# Reshaping a nanobody against a cysteine-rich CPCC protein

A phenylalanine sits on a strand of our target, the cysteine-rich CPCC domain-containing protein from Macrococcus, at a site it shares with tyrosines and acidic loop residues. The binder is a 126-residue nanobody that meets this site with its loops CDR1, CDR2 and CDR3. Nothing here was made or tested: structures and binding effects alike are computed.

Target sequence: MYQCLVCGFSFLEEQPYDKDYVGSFEICGCCGFQYGYDDYDRPDINYKQLSKEEAVMLSHKIYREEWRQQGFPVFDPSLFDKRDLLNCCLSVVSMNEHLKKRGLL

Starting nanobody: QVQLVESGGGLVQAGGSLRLSCAASGRTSDIYIMGWYRQAPGKQRELVAAINEPGIAKYGDFVKGRFTISRGNAKNTVYLQMNSLSVEDTAVYYCAAADASYRSRRALGPDGMSYWGQGTQVTVSS

A model of the two together, with the target as the first chain:
């Protein structure tokens, strides 16, 4: 299992990117980020001025903030104990702590 | 309902080339990934290539630059250009498509595709 670069949970079955930063097309079961889809063709990223690594990292940051603003909706609720979810969303307090511990906030 | 129809398979000598085509028809507006899989007798179905809406392509490791997936002008068609074919490429090749309304975590995995074609045989002779 590999750590998701957006939410920090280790629910990925494939490495997120190959050496050329081509995504796996896997969807993170927690945050719903799809590698090879949600990291490309974003109107708020200037891909001409960034390396591939910088562009995907920026896409992760943008998606994470959008995900947080939505209240941390979970893509696959079966990955979590039902007690940890409210209307298919993770606790804001717990997730802010989780993200801070991983350097993602 | 979505139907996928493959064409372009056949018999080719080792070192040769083939171009496969796949056309999607029906309610195709939610298709967001199309791709090619193959299955040789006694083996599991495996990813050959997949392409998303922006045109980002992913290939199976065995492809090693020999195959290229592309989209047609009508976004409901994909092609697979197969070059430098070897006997190990002999298989039934399937077109597949993923529906954005029924996304799977492993979109390219065995259960991630929503629609499958009937397959086209590719046979590479030595």
């Amino acid at each position: 299992m590999y750590q998701c670069l957006v939410c920090g949970f280790s629910f990925l079955e494939e490495q997120p990117y190959d050496k050329d930063y081509v995504g796996s097309f896997e969807i993170c079961g927690c945050c719903g980020f799809q590698y090879g889809y949600d990291d490309y063709d974003r109107p708020d990223i200037n891909y001409k001025q960034l390396s591939k690594e910088e562009a995907v990292m920026l896409s992760h940051k943008i998606y994470r903030e959008e995900w947080r603003q939505q209240g941390f909706p979970v893509f696959d609720p079966s990955l979590f104990d039902k007690r940890d979810l409210l209307n298919c969303c993770l606790s804001v307090v717990s997730m802010n702590e989780h993200l801070k511990k991983r350097g993602l906030l | 309902q979505v139907q996928l129809v493959e064409s372009g398979g056949g018999l080719v000598q080792a070192g040769g080339s083939l171009r496969l085509s796949c056309a999607a028809s029906g309610r195709t507006s939610d298709i967001y990934i199309m791709g090619w899989y193959r299955q040789a007798p006694g083996k599991q179905r495996e990813l050959v290539a997949a392409i998303n809406e922006p045109g980002i392509a992913k290939y199976g490791d065995f492809v090693k630059g020999r195959f290229t997936i592309s989209r047609g002008n009508a976004k409901n068609t994909v092609y697979l250009q197969m070059n430098s074919l070897s006997v190990e490429d002999t298989a039934v090749y399937y077109c597949a498509a993923a529906d954005a309304s029924y996304r799977s975590r492993r979109a390219l995995g065995p259960d991630g595709m929503s629609y499958w074609g009937q397959g086209t045989q590719v046979t590479v002779s030595s």

Residues are numbered sequentially along each chain, without an antibody numbering scheme. Each mutant is built on the best design so far and compared with it, and its swaps carry forward only if predicted binding improves.

## A50M, R105V and L108Y

The binder's Ala50 grazes target Phe25, and Leu108 rests against it. Binder Arg105 hydrogen-bonds to the target backbone at Phe11 and Ile27, forms a salt bridge with Asp76, and lies against Gly29, Phe75 and Leu79. How would these swaps change engagement?

Result: Predicted engagement weakens sharply, and no reliable binding arrangement emerges. Valine lacks arginine's reach and charge, while the larger residues may crowd Phe25, but the effects cannot be separated.

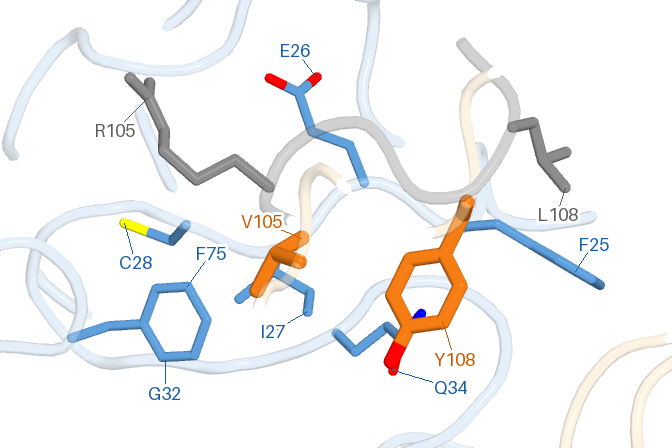
R105V and L108Y on the earlier design's pose, with old side chains gray, new ones orange and target residues, including Phe25, Ile27 and Phe75, blue. Only one of the repeated predictions is pictured each time, with dashes for its possible hydrogen bonds; the text goes by what most predictions agree on, which may be fewer bonds.

## A107P

Ala107 in CDR3 only brushes the target's Phe25 and Gln34. Is a proline here worth pursuing?

Result: Not for binding, which is predicted to stay about the same. Proline settles against Phe25, and binder Arg106 gains a salt bridge to target Glu14 and contact with Glu26. However, binder Tyr32 loses its hold on Gln34, so the changes may cancel.

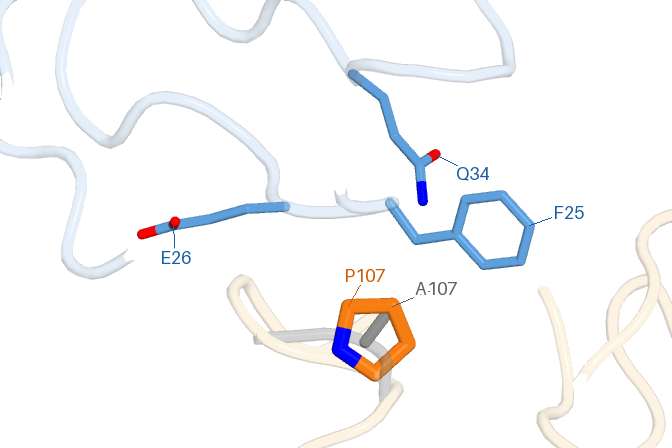
A107P beside target Phe25, Glu26 and Gln34.

## A57T and A100M

Ala57 in CDR2 scarcely reaches target Val22, and Ala100 in CDR3 makes no lasting contact. What is the net effect of enlarging both?

Result: A predicted gain, and both swaps carry forward. Met100 reaches target Tyr37, while Thr57 stays marginal. Binder Pro54 also picks up Tyr37, and Ile56 meets target Phe25. Flexible, nonpolar methionine suits an aromatic ring and may explain the gain, though neither swap is tried alone.

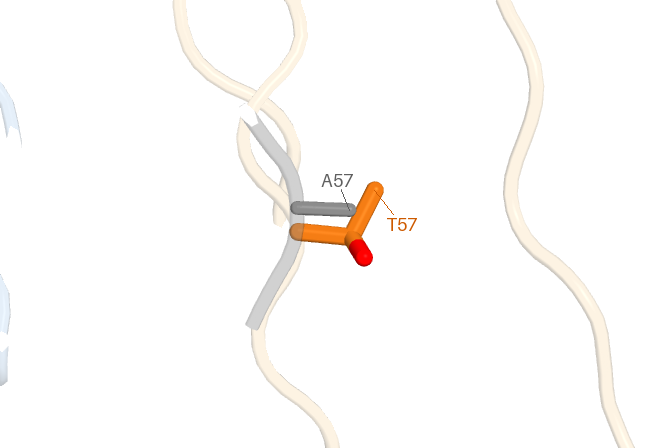
A57T, with no target residue near enough to draw.

## I56K and K58H

In CDR2, Ile56 sits against the target's Phe25 and Tyr40. Nearby Lys58 touches target Ser24 and Phe25 and, in this design, pairs with Glu14. True or false: this mutant would outperform the best design so far.

Result: False. It is predicted to do far worse and cannot be placed on the target with confidence. Putting a charge among aromatic rings could be costly, as could trading a salt-bridging lysine for a shorter, mostly neutral histidine.

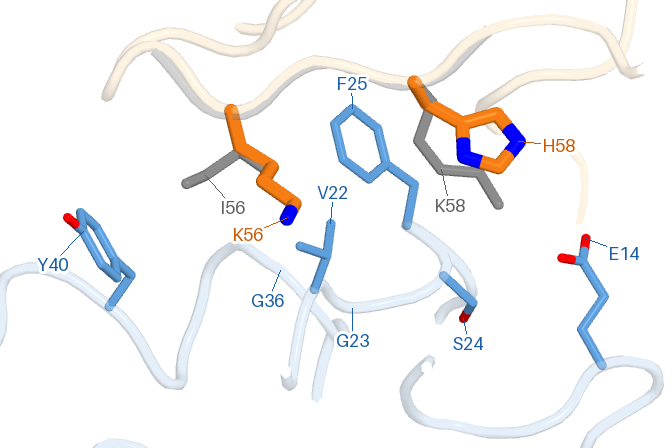
I56K and K58H on the earlier pose, near target Glu14, Ser24, Phe25 and Tyr40.

## P54L

Pro54 in CDR2 leans on the target's Tyr37 and Tyr40. Does leucine make a stronger binder or a weaker one?

Result: A stronger one in the prediction, and the swap is kept. Leu54 holds both tyrosines and extends to target Asp41, while binder Glu53 gains contact with Tyr37. Leucine probably covers this loop more fully, and removing proline's backbone constraint may help its neighbor settle.

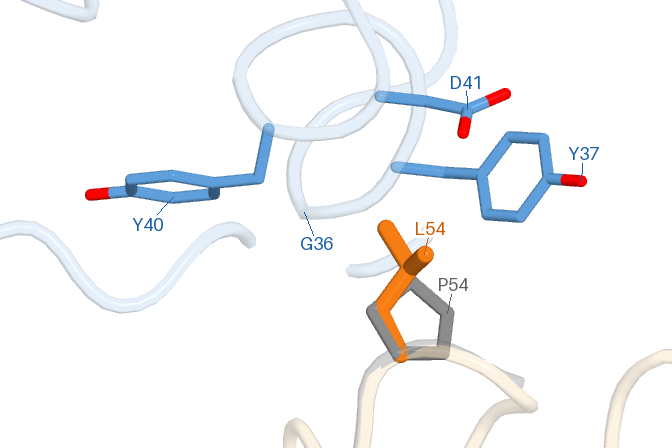
P54L among target Gly36, Tyr37, Tyr40 and Asp41.

## L54Y, I56V and M100F

Binder Leu54 touches target Tyr37, Tyr40 and Asp41. The binder's Ile56 spans target Phe25 and Tyr40, and its Met100 meets Tyr37. What would these swaps do to engagement?

Result: They weaken modelled engagement greatly. Tyr54 and Val56 keep the same partners, but Phe100 has no stable contact. Losing methionine's contact with Tyr37 is one plausible cause, although the other residues may also fit their old partners less snugly.

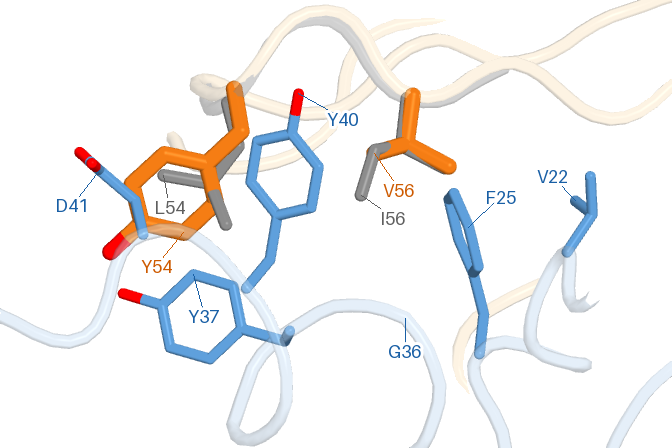
L54Y and I56V near target Phe25, Tyr37, Tyr40 and Asp41.

## E53D and R106N

Glu53 in CDR2 lies against target Tyr37 and hydrogen-bonds to it. Arg106 in CDR3 forms a salt bridge with target Glu13. Is this pair of swaps worth pursuing?

Result: Not for binding, as the prediction hardly moves. Asp53 preserves the Tyr37 contacts and binder Asn52 joins it there, while Asn106 only skims target Glu13 and Glu26. Either the salt bridge contributes little or the changes near Tyr37 offset its loss.

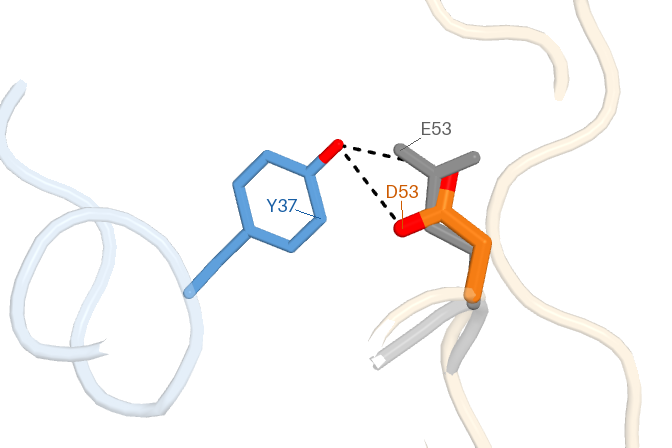
E53D beside target Tyr37.

## Y32T and R105K

Tyr32 in CDR1 hydrogen-bonds to target Gln34 and presses on both it and Tyr37. Binder Arg105 pairs backbone to backbone with target Ile27 and contacts Gly29, Phe75, Asp76 and Leu79. What is the net effect of replacing both?

Result: A large predicted loss, with no dependable bound structure. Threonine is much shorter than tyrosine, and lysine keeps arginine's charge without its broad, flat tip. Either difference could be responsible.

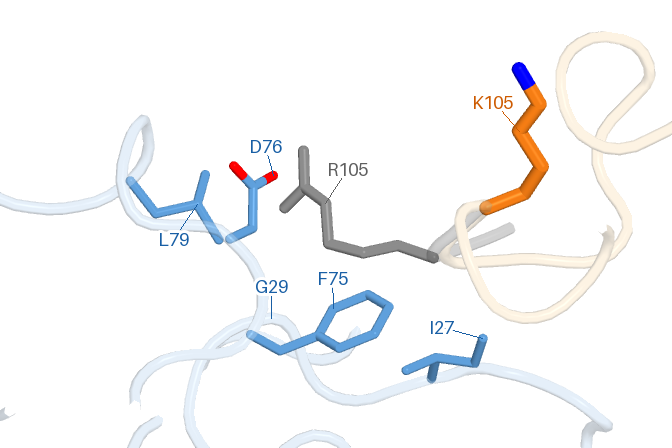
R105K with target Ile27, Gly29, Phe75, Asp76 and Leu79.

## L54M, T57M and R103L

In CDR2, Leu54 covers target Tyr37, Tyr40 and Asp41, while Thr57 grazes target Val22 and Phe25. Arg103 in CDR3 lies against target Ile27 and Phe75. True or false: this mutant would beat the best design so far.

Result: False. Its predicted binding is far poorer and its placement uncertain. Leucine may be too short to stand in for Arg103, but the methionines could also be at fault.

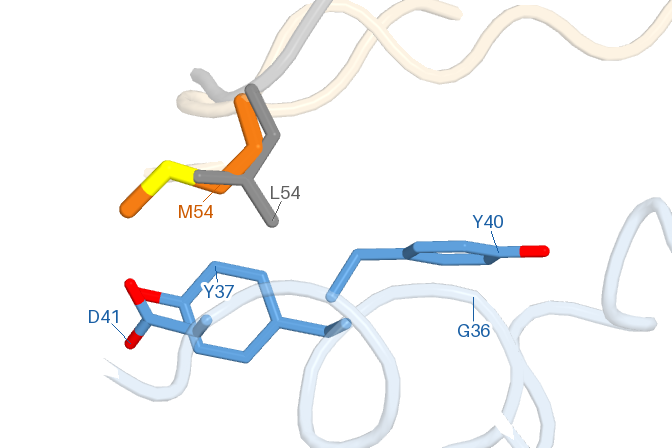
L54M on the earlier pose, near target Tyr37, Tyr40 and Asp41.

## R105G

This swap removes the side chain of binder Arg105, which sits among target Gly29, Phe75, Asp76 and Leu79 while its backbone bonds to Ile27. Is the mutant stronger or weaker?

Result: Much weaker, as computed, with no convincing fit to the target. Glycine could in principle keep the backbone bond, so the loss suggests that arginine's side chain anchors CDR3, that glycine loosens the loop, or both. The earlier losses involving valine and lysine here are consistent with a need for arginine.

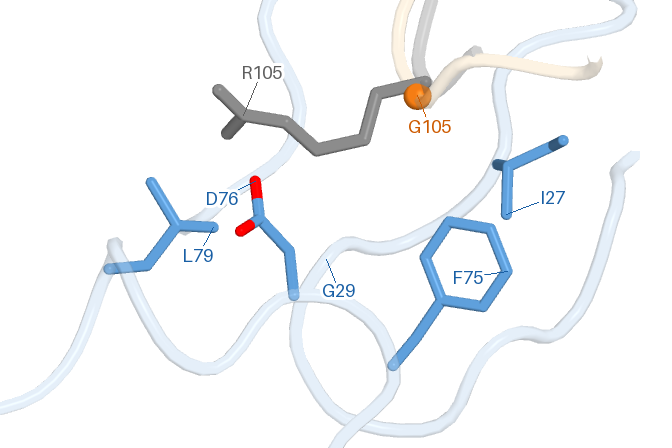
R105G with target Ile27, Gly29, Phe75, Asp76 and Leu79.

## I33W

Ile33 in CDR1 rests on target Phe25. How would tryptophan change engagement?

Result: Predicted engagement falls steeply, leaving no trustworthy bound arrangement. Both side chains are hydrophobic, so size and shape are the likely problem. Other binder residues already surround Phe25, and there may be no room for a double ring.

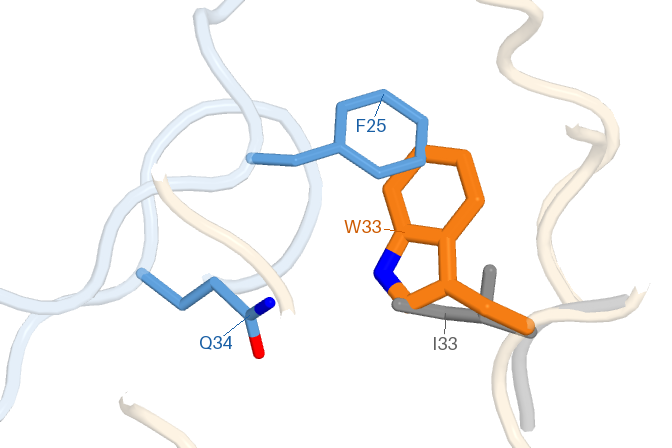
I33W on the earlier pose, beside target Phe25 and Gln34.

## A107S

Serine adds a hydroxyl to binder Ala107, which lightly touches target Phe25 and Gln34. Is that worth pursuing?

Result: No. The mutant is predicted to bind far worse and finds no clear position on the target. Alanine's faint contacts don't explain so large an effect. Since proline is tolerated, the trouble may lie in burying a polar group beside Phe25.

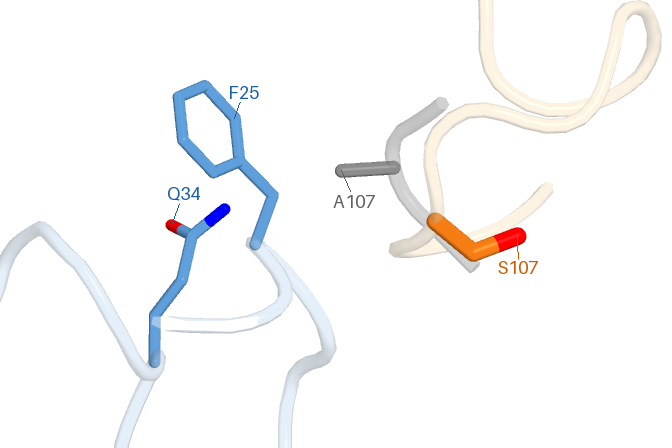
A107S on the earlier pose, beside target Phe25 and Gln34.

## E53D and A107P

Binder Glu53 touches and hydrogen-bonds to target Tyr37, and binder Ala107 sits at the edge of target Phe25 and Gln34. What is the net effect of combining these swaps?

Result: Essentially none on predicted binding, so neither is adopted here. Asp53 keeps the Tyr37 contacts, Pro107 meets Phe25, and binder Arg106 adds target Glu26. Extra contacts do not necessarily make a better design.

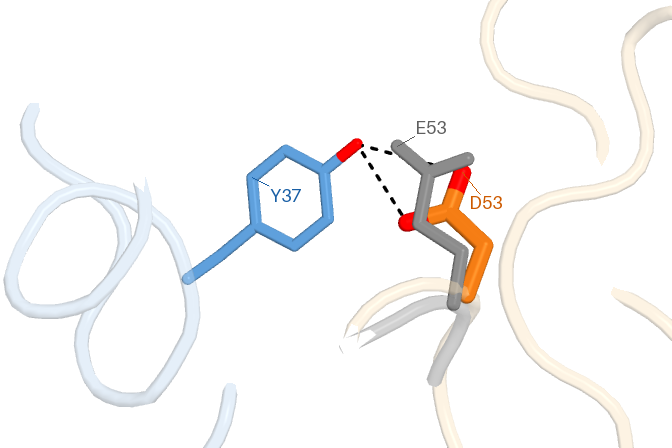
E53D next to target Tyr37.

## R103N and L108V

Both swaps shorten CDR3 side chains: Arg103, which lies along target Ile27 and Phe75, and Leu108, which meets target Phe25. True or false: the mutant would outdo the best design so far.

Result: False. It falls far behind in predicted binding, with no well-defined complex. The shorter side chains may fail to reach their partners, though the blame cannot be divided between them.

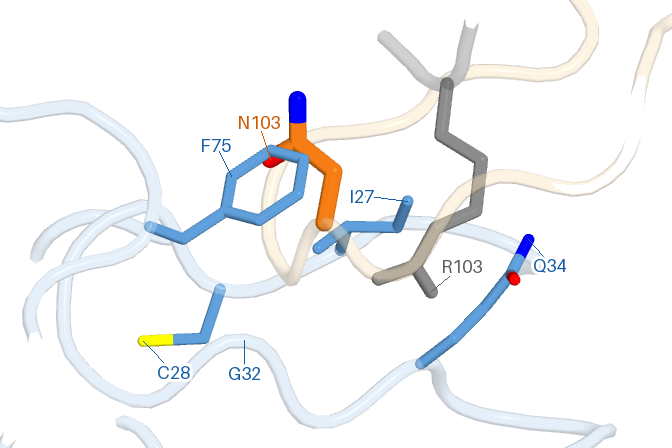
R103N on the earlier pose, near target Ile27, Gln34 and Phe75.

## D30G, E53D and T57A

Asp30 in CDR1 has no consistent target contact. In CDR2, Glu53 hydrogen-bonds to target Tyr37, and Thr57, here returned to alanine, skims target Val22 and Phe25. Is this a stronger binder or a weaker one?

Result: A stronger one by prediction, and all three swaps carry forward. Gly30 stays off the target, Asp53 holds Tyr37, Ala57 grazes Val22, and binder Asn52 gains contact with Tyr37. That same contact appears in the E53D and R106N tie, so the contacts don't explain the improvement, and no single swap can be credited.

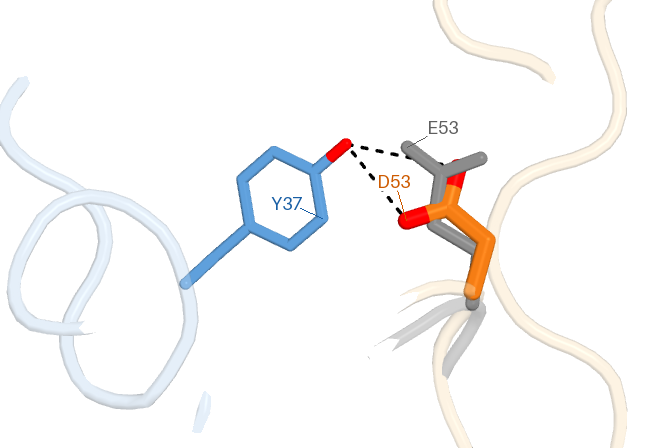
E53D with target Tyr37.

## Y32I and R106I

Binder Tyr32 touches target Tyr37 and hydrogen-bonds to Gln34, while binder Arg106 pairs with target Glu13. How would isoleucine at both positions change engagement?

Result: It weakens computed engagement severely, and the bound position becomes uncertain. Isoleucine's side chain can make neither polar interaction. Arg106 is replaced in an earlier tie, which casts more suspicion on losing Tyr32, but that swap is not isolated.

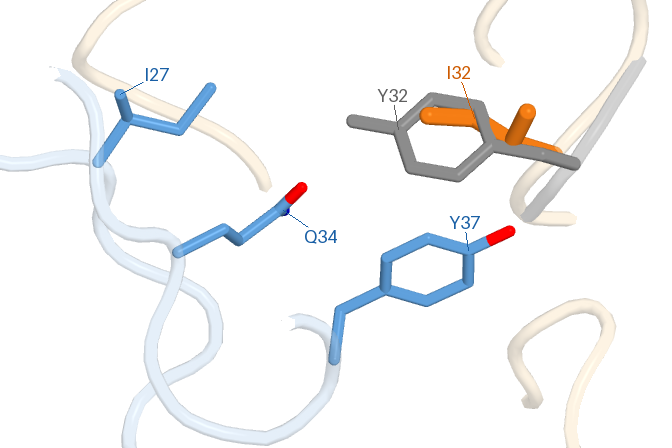
Y32I on the earlier pose, near target Ile27, Gln34 and Tyr37.

## A107D

Aspartate brings a negative charge to binder position 107, where alanine just reaches target Phe25 and Gln34. Is this mutant worth pursuing?

Result: No. Expected binding is far worse, with no credible placement on the target. As with serine, a polar group may be hard to bury here, and nearby target Glu14 could add repulsion.

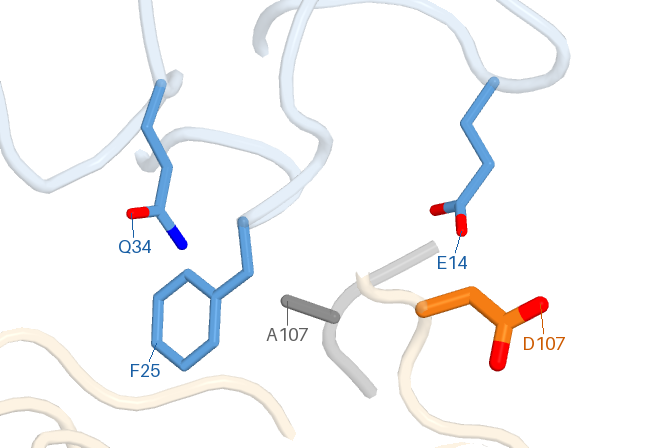
A107D on the earlier pose, near target Glu14, Phe25 and Gln34.

## The design with D30G, E53D, P54L and A100M

The best design overall comes from the D30G, E53D and T57A mutant, which inherits P54L and A100M and restores the original Ala57. It is predicted to bind far better than the start, with a confidently modelled interface.

Final nanobody: QVQLVESGGGLVQAGGSLRLSCAASGRTSGIYIMGWYRQAPGKQRELVAAINDLGIAKYGDFVKGRFTISRGNAKNTVYLQMNSLSVEDTAVYYCAAADMSYRSRRALGPDGMSYWGQGTQVTVSS

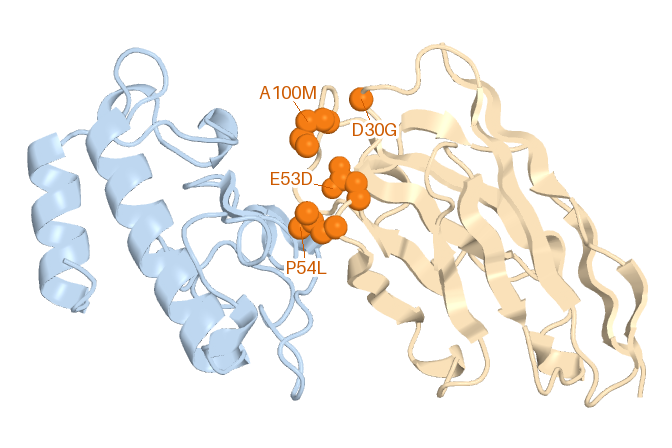
The whole final complex, with the target pale blue, the binder pale orange and side chains that differ from the start as orange spheres.

## What this target wants

Around target Phe25, the predictions favor medium-sized aliphatic side chains, the binder's Ile33, Ile56 and Leu108, supported by Asn52 and Lys58. The target loop bearing Tyr37 and Tyr40 is where each improved design gains contact. Leucine at binder position 54 has the clearest support there, while Met100 and the hydrogen-bonding Asp53 arrive alongside other swaps.

The predictions also favor keeping binder Arg105, which reaches the target's Phe75, Asp76 and Leu79. Combined swaps suggest the same for binder Arg103, against target Ile27 and Phe75, and binder Tyr32, against target Gln34. The salt bridge from binder Arg106 looks more negotiable.

The clearest things to avoid in the binder are a bulky ring at 33, glycine at 105, and a polar or acidic side chain at 107, where the predictions favor compact, nonpolar alanine or proline.